Researcher: What is the target, and where does the binder sit?

Modeller: It is the C-type lectin domain of human asialoglycoprotein receptor 2. An antibody Fv covers a site made largely of loops, with some helix and strand, where acidic side chains lie among polar and hydrophobic ones. All structures and binding outcomes here are predictions, with no measurements behind them.

Researcher: The target sequence is: CCPVNWVEHQGSCYWFSHSGKAWAEAEKYCQLENAHLVVINSWEEQKFIVQHTNPFNTWIGLTDSDGSWKWVDGTDYRHNYKNWAVTQPDNWHGHELGGSEDCVEVQPDGRWNDDFCLQVYRWVCEK

The starting design is: VH: QITLKESGPTLVKPTQTLTLTCTFSGFDPSLTNLLASWIRQPPGKALEWLASIENKKYNAYNPSLKSRLTVTKDTSKNQVVLTMTNMDPVDTATYYCARIQFSALLYWGQGTLVTVSS VL: DIQMTQSPSSLSTSVGDRVTITCRASQDINEYLAWYQQKPGKAPKLLIYDADTLRSGVASRFSGSGSGTDFTFTISSLQPEDVATYFCQQSESHPWTFGQGTKLEIK

Co-folded model of the target and the binder:
Amino acid sequence: CCPVNWVEHQGSCYWFSHSGKAWAEAEKYCQLENAHLVVINSWEEQKFIVQHTNPFNTWIGLTDSDGSWKWVDGTDYRHNYKNWAVTQPDNWHGHELGGSEDCVEVQPDGRWNDDFCLQVYRWVCEK
Amino acid sequence: QITLKESGPTLVKPTQTLTLTCTFSGFDPSLTNLLASWIRQPPGKALEWLASIENKKYNAYNPSLKSRLTVTKDTSKNQVVLTMTNMDPVDTATYYCARIQFSALLYWGQGTLVTVSS
Amino acid sequence: DIQMTQSPSSLSTSVGDRVTITCRASQDINEYLAWYQQKPGKAPKLLIYDADTLRSGVASRFSGSGSGTDFTFTISSLQPEDVATYFCQQSESHPWTFGQGTKLEIK
Repeated sequence: CCPVNWVEHQGSCYWFSHSGKAWAEAEKYCQLENAHLVVINSWEEQKFIVQHTNPFNTWIGLTDSDGSWKWVDGTDYRHNYKNWAVTQPDNWHGHELGGSEDCVEVQPDGRWNDDFCLQVYRWVCEK
Repeated sequence: QITLKESGPTLVKPTQTLTLTCTFSGFDPSLTNLLASWIRQPPGKALEWLASIENKKYNAYNPSLKSRLTVTKDTSKNQVVLTMTNMDPVDTATYYCARIQFSALLYWGQGTLVTVSS
Repeated sequence: DIQMTQSPSSLSTSVGDRVTITCRASQDINEYLAWYQQKPGKAPKLLIYDADTLRSGVASRFSGSGSGTDFTFTISSLQPEDVATYFCQQSESHPWTFGQGTKLEIK
């Protein structure tokens, strides 16, 4: 059974925020709930997440802070499901020197975009 | 409750530049990106995608029209603007703006018929 | 460009009949396929996205299926208000492209 206010789907529990945090703060929130930012492993999971997050931009558990894309739970990025927007990832550098786009959010179109990790977005925890 | 409305001229002469504005109501752009497409439909014909704002950083354009198209946004006004240069009578069509959600065009404006004639 | 070929181009059938419209993509578009309904003088209305997901508020008689290159749109029991033109559209890659449409009429 999932905790109160968590949504069960295919054996996992998900919590959808109604407020915003920067990526690292969102992940810390999830960790305090014995969870992690959502890791999307399949088209079916993607559809479920988007149905609950739309229309809000929403952080997921994928980051490139150390030079390679990594899921927060250790899932191998290279052999996992991907749903990037057509032009992404693009290593956008328009956020000045301190503003790398190392964190991944789901856009209203359902596709993934790498974005400045200090942006304030809703987020999804999974456990 | 999200609505879109196209505004701009309905009659344009050949060679002139068309500017259309799409105004969004019923959502907060600070919490959701202003993602939108422009689509046109000549009378009795199929829909043609023109351009989109598909994320914060980039616009996408139909390659067959790219040199003539510019799309911009003003998040403070919840507006997306299409500019199309060198209009020709074959560009006569109903022009729609639409909100991109779920990898589809979820909300559409009512459309505005733009006639190009001398 | 990915061409979307719709068939049939028009269809005339009776209230209560099952209606099937197909859409074929010229290359693999995974599940990035939407179906729209358009009535004369009106903007298109999204019915189905992600190939098989019914938009909230759309009647359950509408459904979609398929992936890759072959897609099907079905009305299980045709109603008088379903007279319209139906379009498929792919969003896998730019330019986003639409089928030529299927005009549905009641005989």

Numbering runs sequentially along each chain, not by an antibody scheme. Binder residues are marked heavy or light, and unmarked residues are the target's.

Heavy L31 rests against F56, and heavy T32 hydrogen-bonds to the P55 backbone. Would heavy L31T/T32I bind better or worse than the start, our baseline?

Modeller: Far worse, by prediction. No reliable pose emerges. Isoleucine lacks threonine's hydroxyl, so losing the P55 bond is a plausible cause, though the two mutations are not separated.

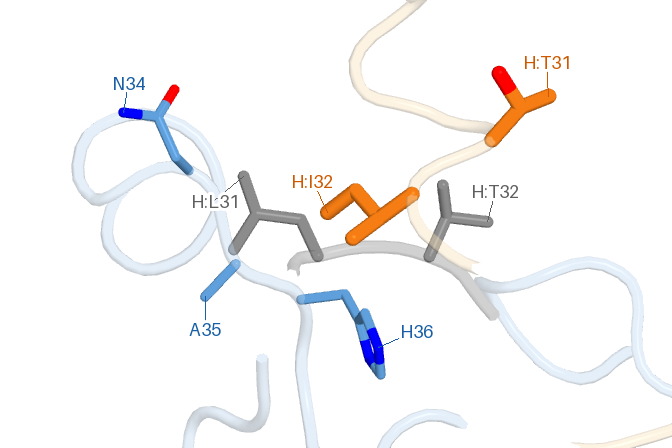
Heavy L31T/T32I near target N34, A35 and H36, with the old binder overlaid on the new pose, old side chains gray, new ones orange and target residues blue. Dashes in these pictures mark polar contacts in a single prediction; the text counts only contacts that most of the models share.

Researcher: Heavy K56 forms a salt bridge with D115 and hydrogen-bonds to Q119 and Y121, while heavy Q101 bonds to N54. Characterise the effect of heavy K56H/Q101E.

Modeller: Neutral: predicted binding is essentially unaltered, so the baseline stays. The histidine hydrogen-bonds to D115 and touches W92, and the glutamate keeps the N54 bond and meets P55. Gains and losses may cancel.

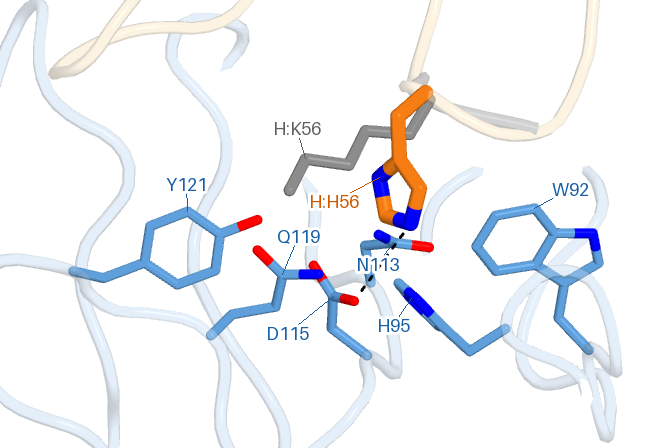
Heavy K56H with target W92, D115, Q119 and Y121.

Researcher: Heavy L35 lies against P108 and D109, heavy K57 pairs with D90, E101 and D114, and heavy Q101 bonds to N54. Does heavy L35I/K57S/Q101L improve binding?

Modeller: No, it is predicted to bind far worse. The complex cannot be placed with confidence. I suspect the removal of a positive charge from three carboxylates, but any of the mutations could contribute.

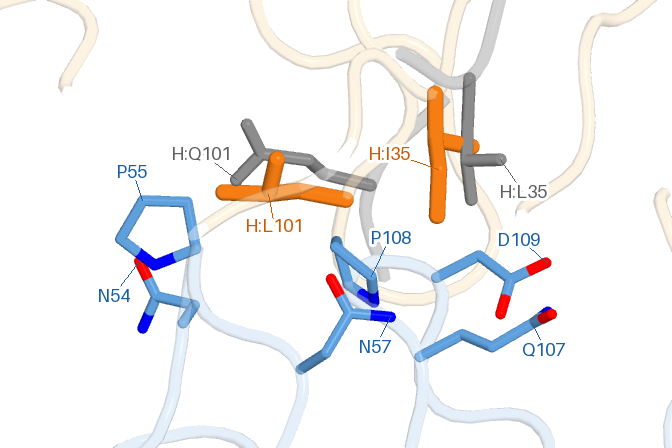
Heavy L35I/Q101L with target N54, P55, P108 and D109.

Researcher: Heavy E54 bonds to Q107 through its backbone, and heavy Y58 both bonds to and leans on D90. Could you check whether heavy E54G/Y58K gives the target a stronger partner?

Modeller: A much weaker one is predicted, with no dependable pose. Glycine may loosen the loop, and lysine may be a poor substitute for the tyrosine ring, despite a charge that complements D90.

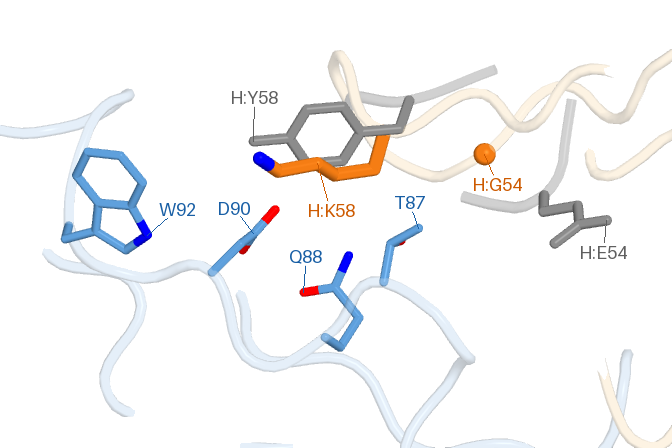
Heavy E54G/Y58K with target T87, Q88, D90 and W92.

Researcher: Heavy L31 touches F56, heavy F102 touches V50 and N54, and the backbones of heavy F102 and S103 bond to P108 and D109. Would heavy L31V/F102I/S103Q bind better or worse?

Modeller: Neither; it is modelled as about the same and is not kept. Valine still meets F56, isoleucine still meets N54, and both backbone bonds survive. The glutamine reaches W43 and N83, perhaps offsetting a lost salt bridge between light E92 and R111.

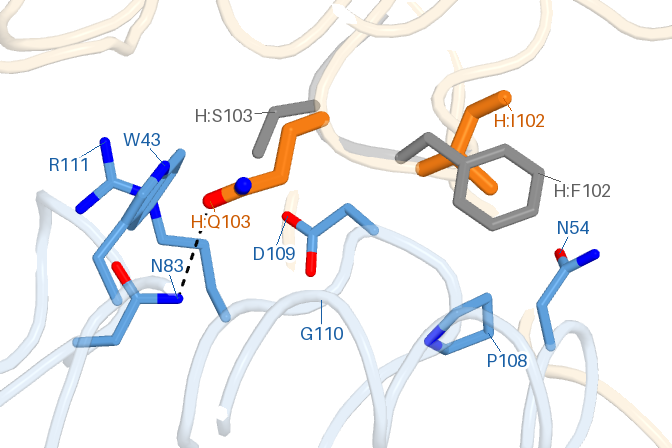
Heavy F102I/S103Q with target W43, N54, N83, P108 and D109.

Researcher: Heavy T32 bonds to P55, heavy K57 faces the acidic cluster, and heavy R99 only grazes P55 and P108. What is the effect of heavy T32V/K57V/R99Y?

Modeller: Unfavourable: computed binding suffers greatly. There is no trustworthy structure to inspect, but the valines can supply neither the hydroxyl nor the charge they replace, which probably matters.

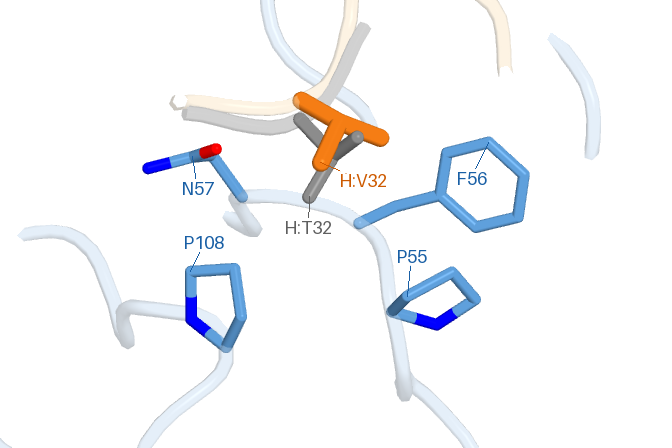
Heavy T32V with target P55, F56, N57 and P108.

Researcher: Heavy K56 pairs with D115, and heavy R99 skims P55 and P108. Does heavy K56V/R99F help?

Modeller: No, predicted binding falls sharply, and the pose is uncertain. Valine cannot make the salt bridge, and the arginine may help shape its own loop. Either loss could be responsible.

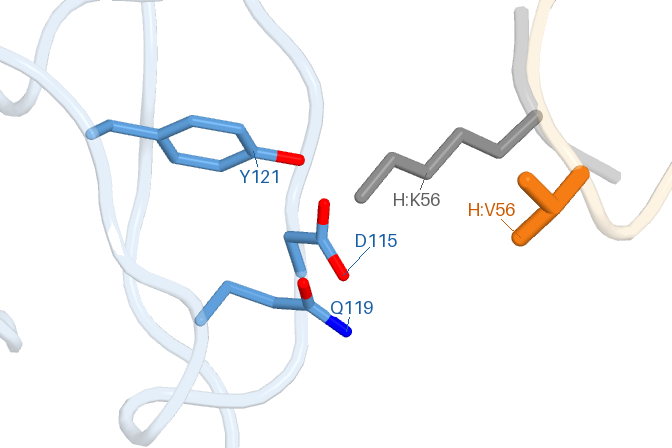
Heavy K56V with target D115, Q119 and Y121.

Researcher: Heavy T32 holds the P55 backbone, and light D52 forms a salt bridge with K47. Does heavy T32Y/light D52Y make a stronger partner?

Modeller: No, a far weaker one in the prediction, which settles on no clear pose. A tyrosine may be too bulky beside P55, and the light-chain mutation removes a charge pair.

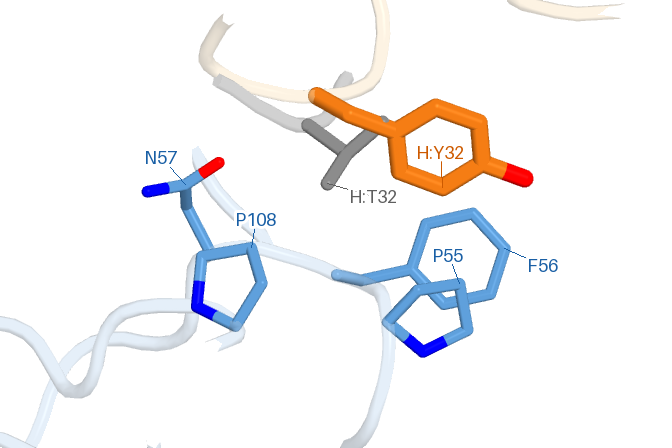
Heavy T32Y with target P55, F56, N57 and P108.

Researcher: Heavy K56 engages D115, Q119 and Y121, while light W96 has no consistent target contact. Would heavy K56H/light W96R bind better or worse?

Modeller: Better, by prediction, and it becomes the baseline. The histidine sits against D115 and hydrogen-bonds to it, while the arginine merely brushes V86. These contacts do not explain the gain, and neither mutation is isolated here.

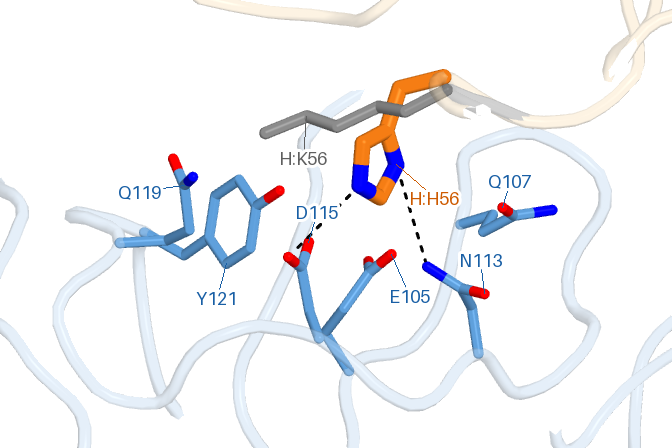
Heavy K56H with target N113, D115, Q119 and Y121.

Researcher: In this baseline heavy T32 both bonds to and rests on P55, and the heavy E54 backbone bonds to Q107. Characterise heavy T32I/E54Y.

Modeller: Unfavourable: expected binding suffers badly, and no convincing pose appears. Again a large loss accompanies replacement of heavy T32. That points to its hydroxyl, although it has never been changed alone.

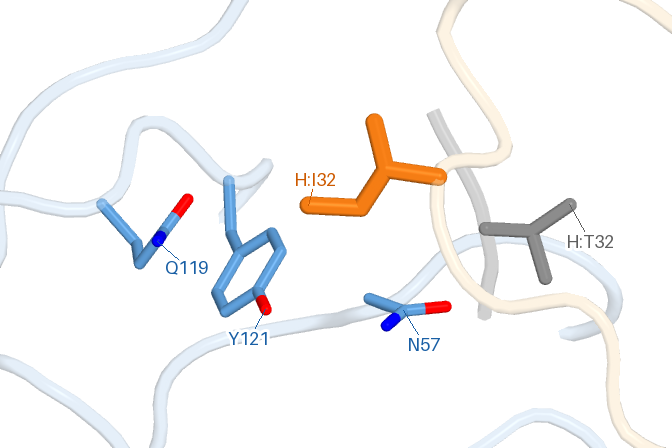
Heavy T32I near target N57, Q119 and Y121, with the old binder overlaid on the new pose.

Researcher: Heavy Q101 hydrogen-bonds to N54. Does heavy Q101E alone improve binding?

Modeller: No, the prediction is that it probably binds worse. The N54 bond remains, but heavy T32 loses its hold on P55. A negative charge may be unwelcome near D109 and may shift the neighbouring loop.

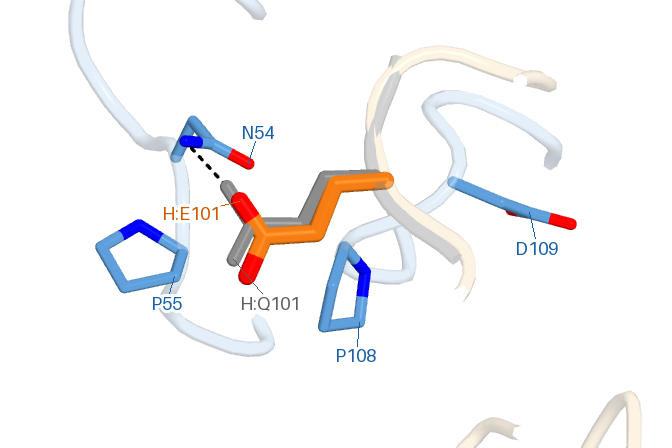
Heavy Q101E with target N54, P55, P108 and D109.

Researcher: Heavy L31 touches F56, the heavy N33 backbone bonds to N57, and heavy F102 contacts V50, N54 and P108. Could you check whether heavy L31T/N33S/F102L gives a stronger partner?

Modeller: Yes, a stronger one is predicted, and all three mutations join the baseline. Threonine keeps F56, and leucine keeps N54 and P108 but gives up V50. Serine retains the backbone bond to N57, adds a side-chain bond to it and fits against P108. That snug fit may be the benefit, but the credit belongs to the set.

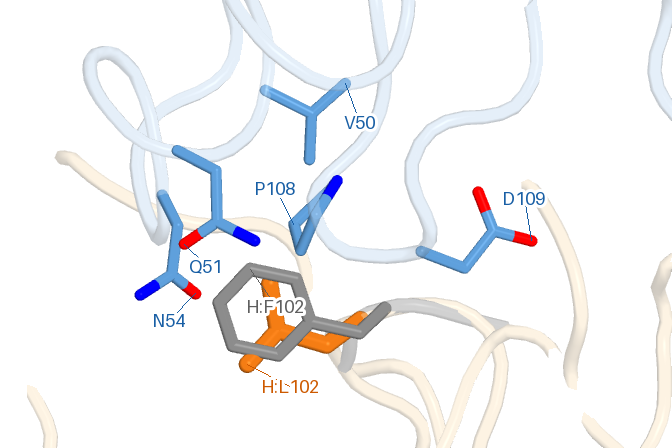
Heavy F102L with target V50, Q51, N54 and P108.

Researcher: Heavy Q101 now bonds to N54 and touches P55, and heavy L102 lies against N54. Would heavy Q101L/L102D bind better or worse?

Modeller: Far worse, as modelled. The new leucine touches N54, P55 and P108 without a hydrogen bond, and the aspartate bonds to N54 instead. Partly burying a carboxylate probably costs more than that bond returns.

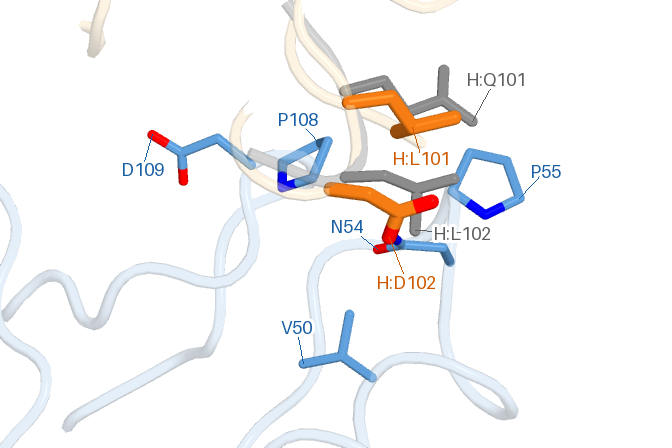
Heavy Q101L/L102D with target V50, N54, P55 and P108.

Researcher: Heavy L102 meets N54, and light H94 meets V86. What is the effect of heavy L102F/light H94N?

Modeller: Neutral: computed binding is about the same, so the baseline stands. Phenylalanine regains V50, and asparagine still touches V86. Both positions seem to allow some latitude, unless opposing effects cancel.

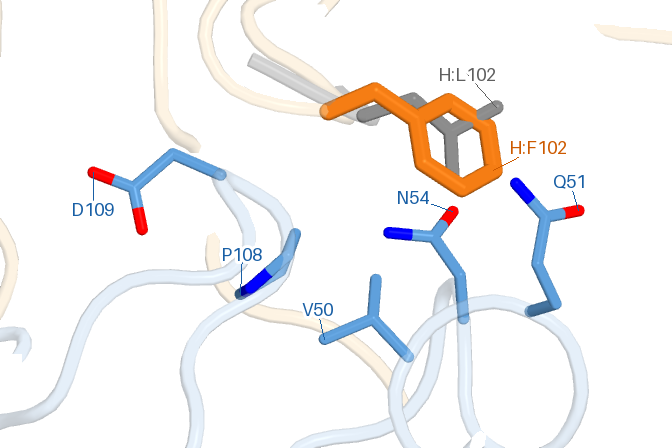
Heavy L102F with target V50, Q51, N54 and P108.

Researcher: Heavy T31 touches F56, and the heavy E54 backbone bonds to Q107. Light Y32 lies against W43 and R111 and bonds to N83. Does heavy T31N/heavy E54F/light Y32E bind better?

Modeller: No, it is expected to bind far worse. Asparagine keeps F56, but phenylalanine only grazes D109, and the Q107 bond is gone. Glutamate retains W43 while losing N83 and R111. The missing tyrosine ring and the disturbed heavy loop are both plausible causes.

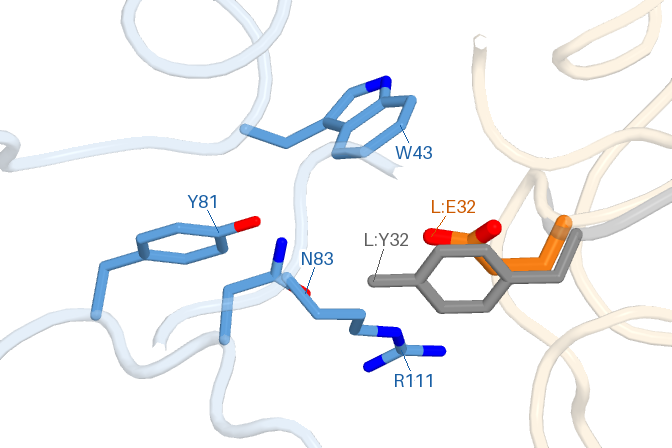
Light Y32E with target W43, Y81, N83 and R111.

Researcher: Heavy S33 bonds to N57 through backbone and side chain and sits against P108. Does heavy S33Q offer the target a stronger partner?

Modeller: No, a far weaker one, by prediction. Glutamine keeps a side-chain bond to N57 but loses the backbone bond and P108. Heavy T32 also leaves P55, and heavy T31 leaves F56. The longer side chain seems to push the loop out of place.

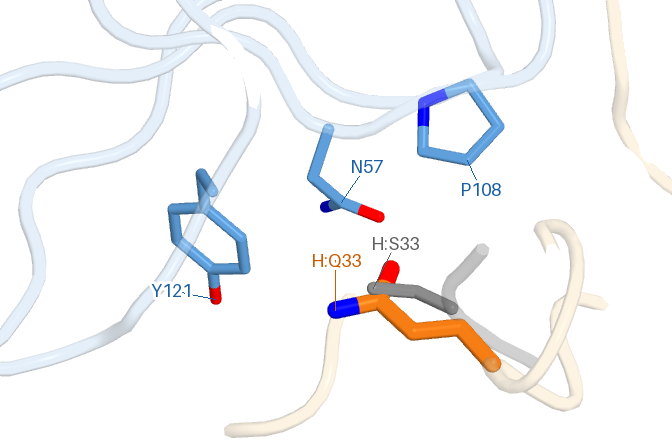
Heavy S33Q with target N57, P108 and Y121.

Researcher: With heavy S33 on N57 and P108, and heavy Q101 on N54 and P55, would heavy S33N/Q101E bind better or worse?

Modeller: Far worse than the baseline in the prediction. Glutamate preserves the glutamine's contacts, but asparagine lacks serine's side-chain bond to N57, and heavy T32 no longer rests on P55. Extra bulk and extra negative charge may both contribute.

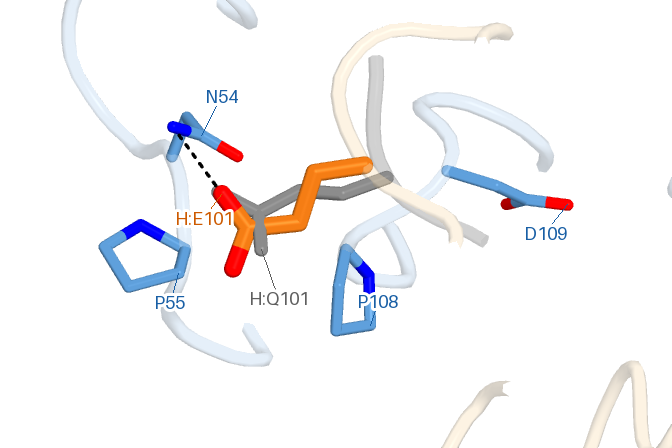
Heavy Q101E with target N54, P55, P108 and D109.

Researcher: Heavy H56 now hydrogen-bonds to N113 and touches D115. Characterise the effect of heavy H56K.

Modeller: Favourable: predicted binding improves slightly, and this becomes the baseline. Lysine forms a salt bridge with D115 and bonds to Y121, so a full positive charge probably suits this spot. It also hints that light W96R drove the gain in the step it shared with heavy K56H, though the background differs.

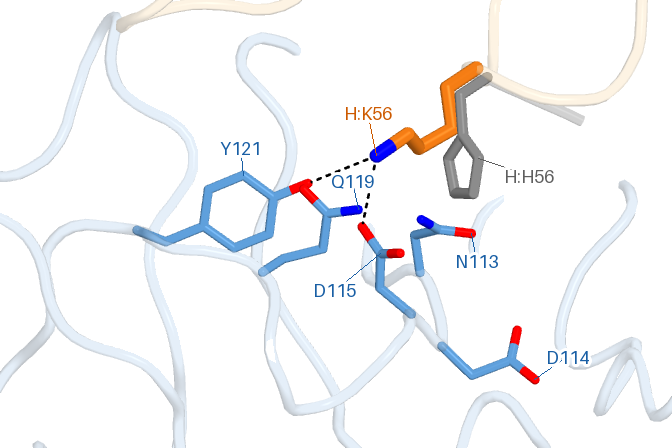
Heavy H56K with target N113, D115, Q119 and Y121.

Researcher: Which design ranks best overall?

Modeller: The one carrying heavy L31T/N33S/F102L and light W96R, with heavy K56 as at the start. It is predicted to bind far better than the starting design, and its interface is modelled with confidence.

Its sequence is: VH: QITLKESGPTLVKPTQTLTLTCTFSGFDPSTTSLLASWIRQPPGKALEWLASIENKKYNAYNPSLKSRLTVTKDTSKNQVVLTMTNMDPVDTATYYCARIQLSALLYWGQGTLVTVSS VL: DIQMTQSPSSLSTSVGDRVTITCRASQDINEYLAWYQQKPGKAPKLLIYDADTLRSGVASRFSGSGSGTDFTFTISSLQPEDVATYFCQQSESHPRTFGQGTKLEIK

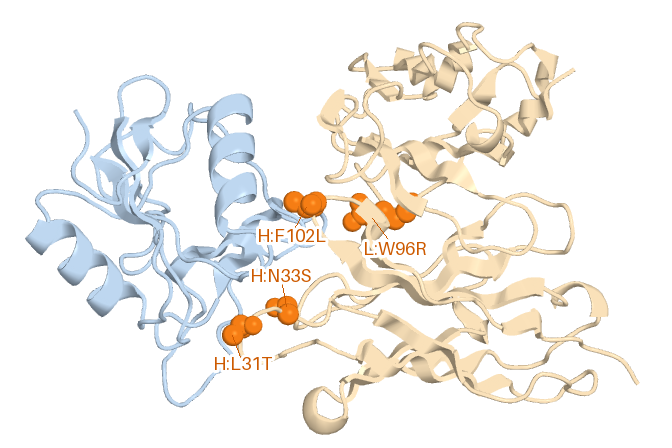
The whole final complex, with the target pale blue, the binder pale orange and side chains that differ from the start as orange spheres.

Researcher: What does this target want from a binder?

Modeller: Along P55, F56 and N57, the predictions favour small hydroxyl-bearing side chains at heavy 32 and 33, namely threonine and serine. The evidence is most direct at heavy 33, where glutamine alone is very costly. Heavy 31 seems more permissive, meeting F56 as leucine, valine or threonine.

At the acidic patch they favour lysines: heavy K57 for D90 and E101 and, by a slight margin over histidine, heavy K56 for D115. Heavy Y58 adds a ring and a hydrogen bond at D90. Near N54 they favour neutral glutamine at heavy 101 and a hydrophobic residue at heavy 102, with backbone bonds fastening that loop to P108 and D109.

In the light chain, the favoured design keeps light Y32 against W43, N83 and R111, and light E92 paired with R111. It also carries light R96, whose apparent value is unexplained, since it lies near the like charge of R111.

The predictions argue against bulk at heavy 33, acids at heavy 101 or 102, and removing the lysines' polar contacts. Replacing heavy T32, E54 or R99, or light Y32, also looks risky, though those warnings come only from combined mutations.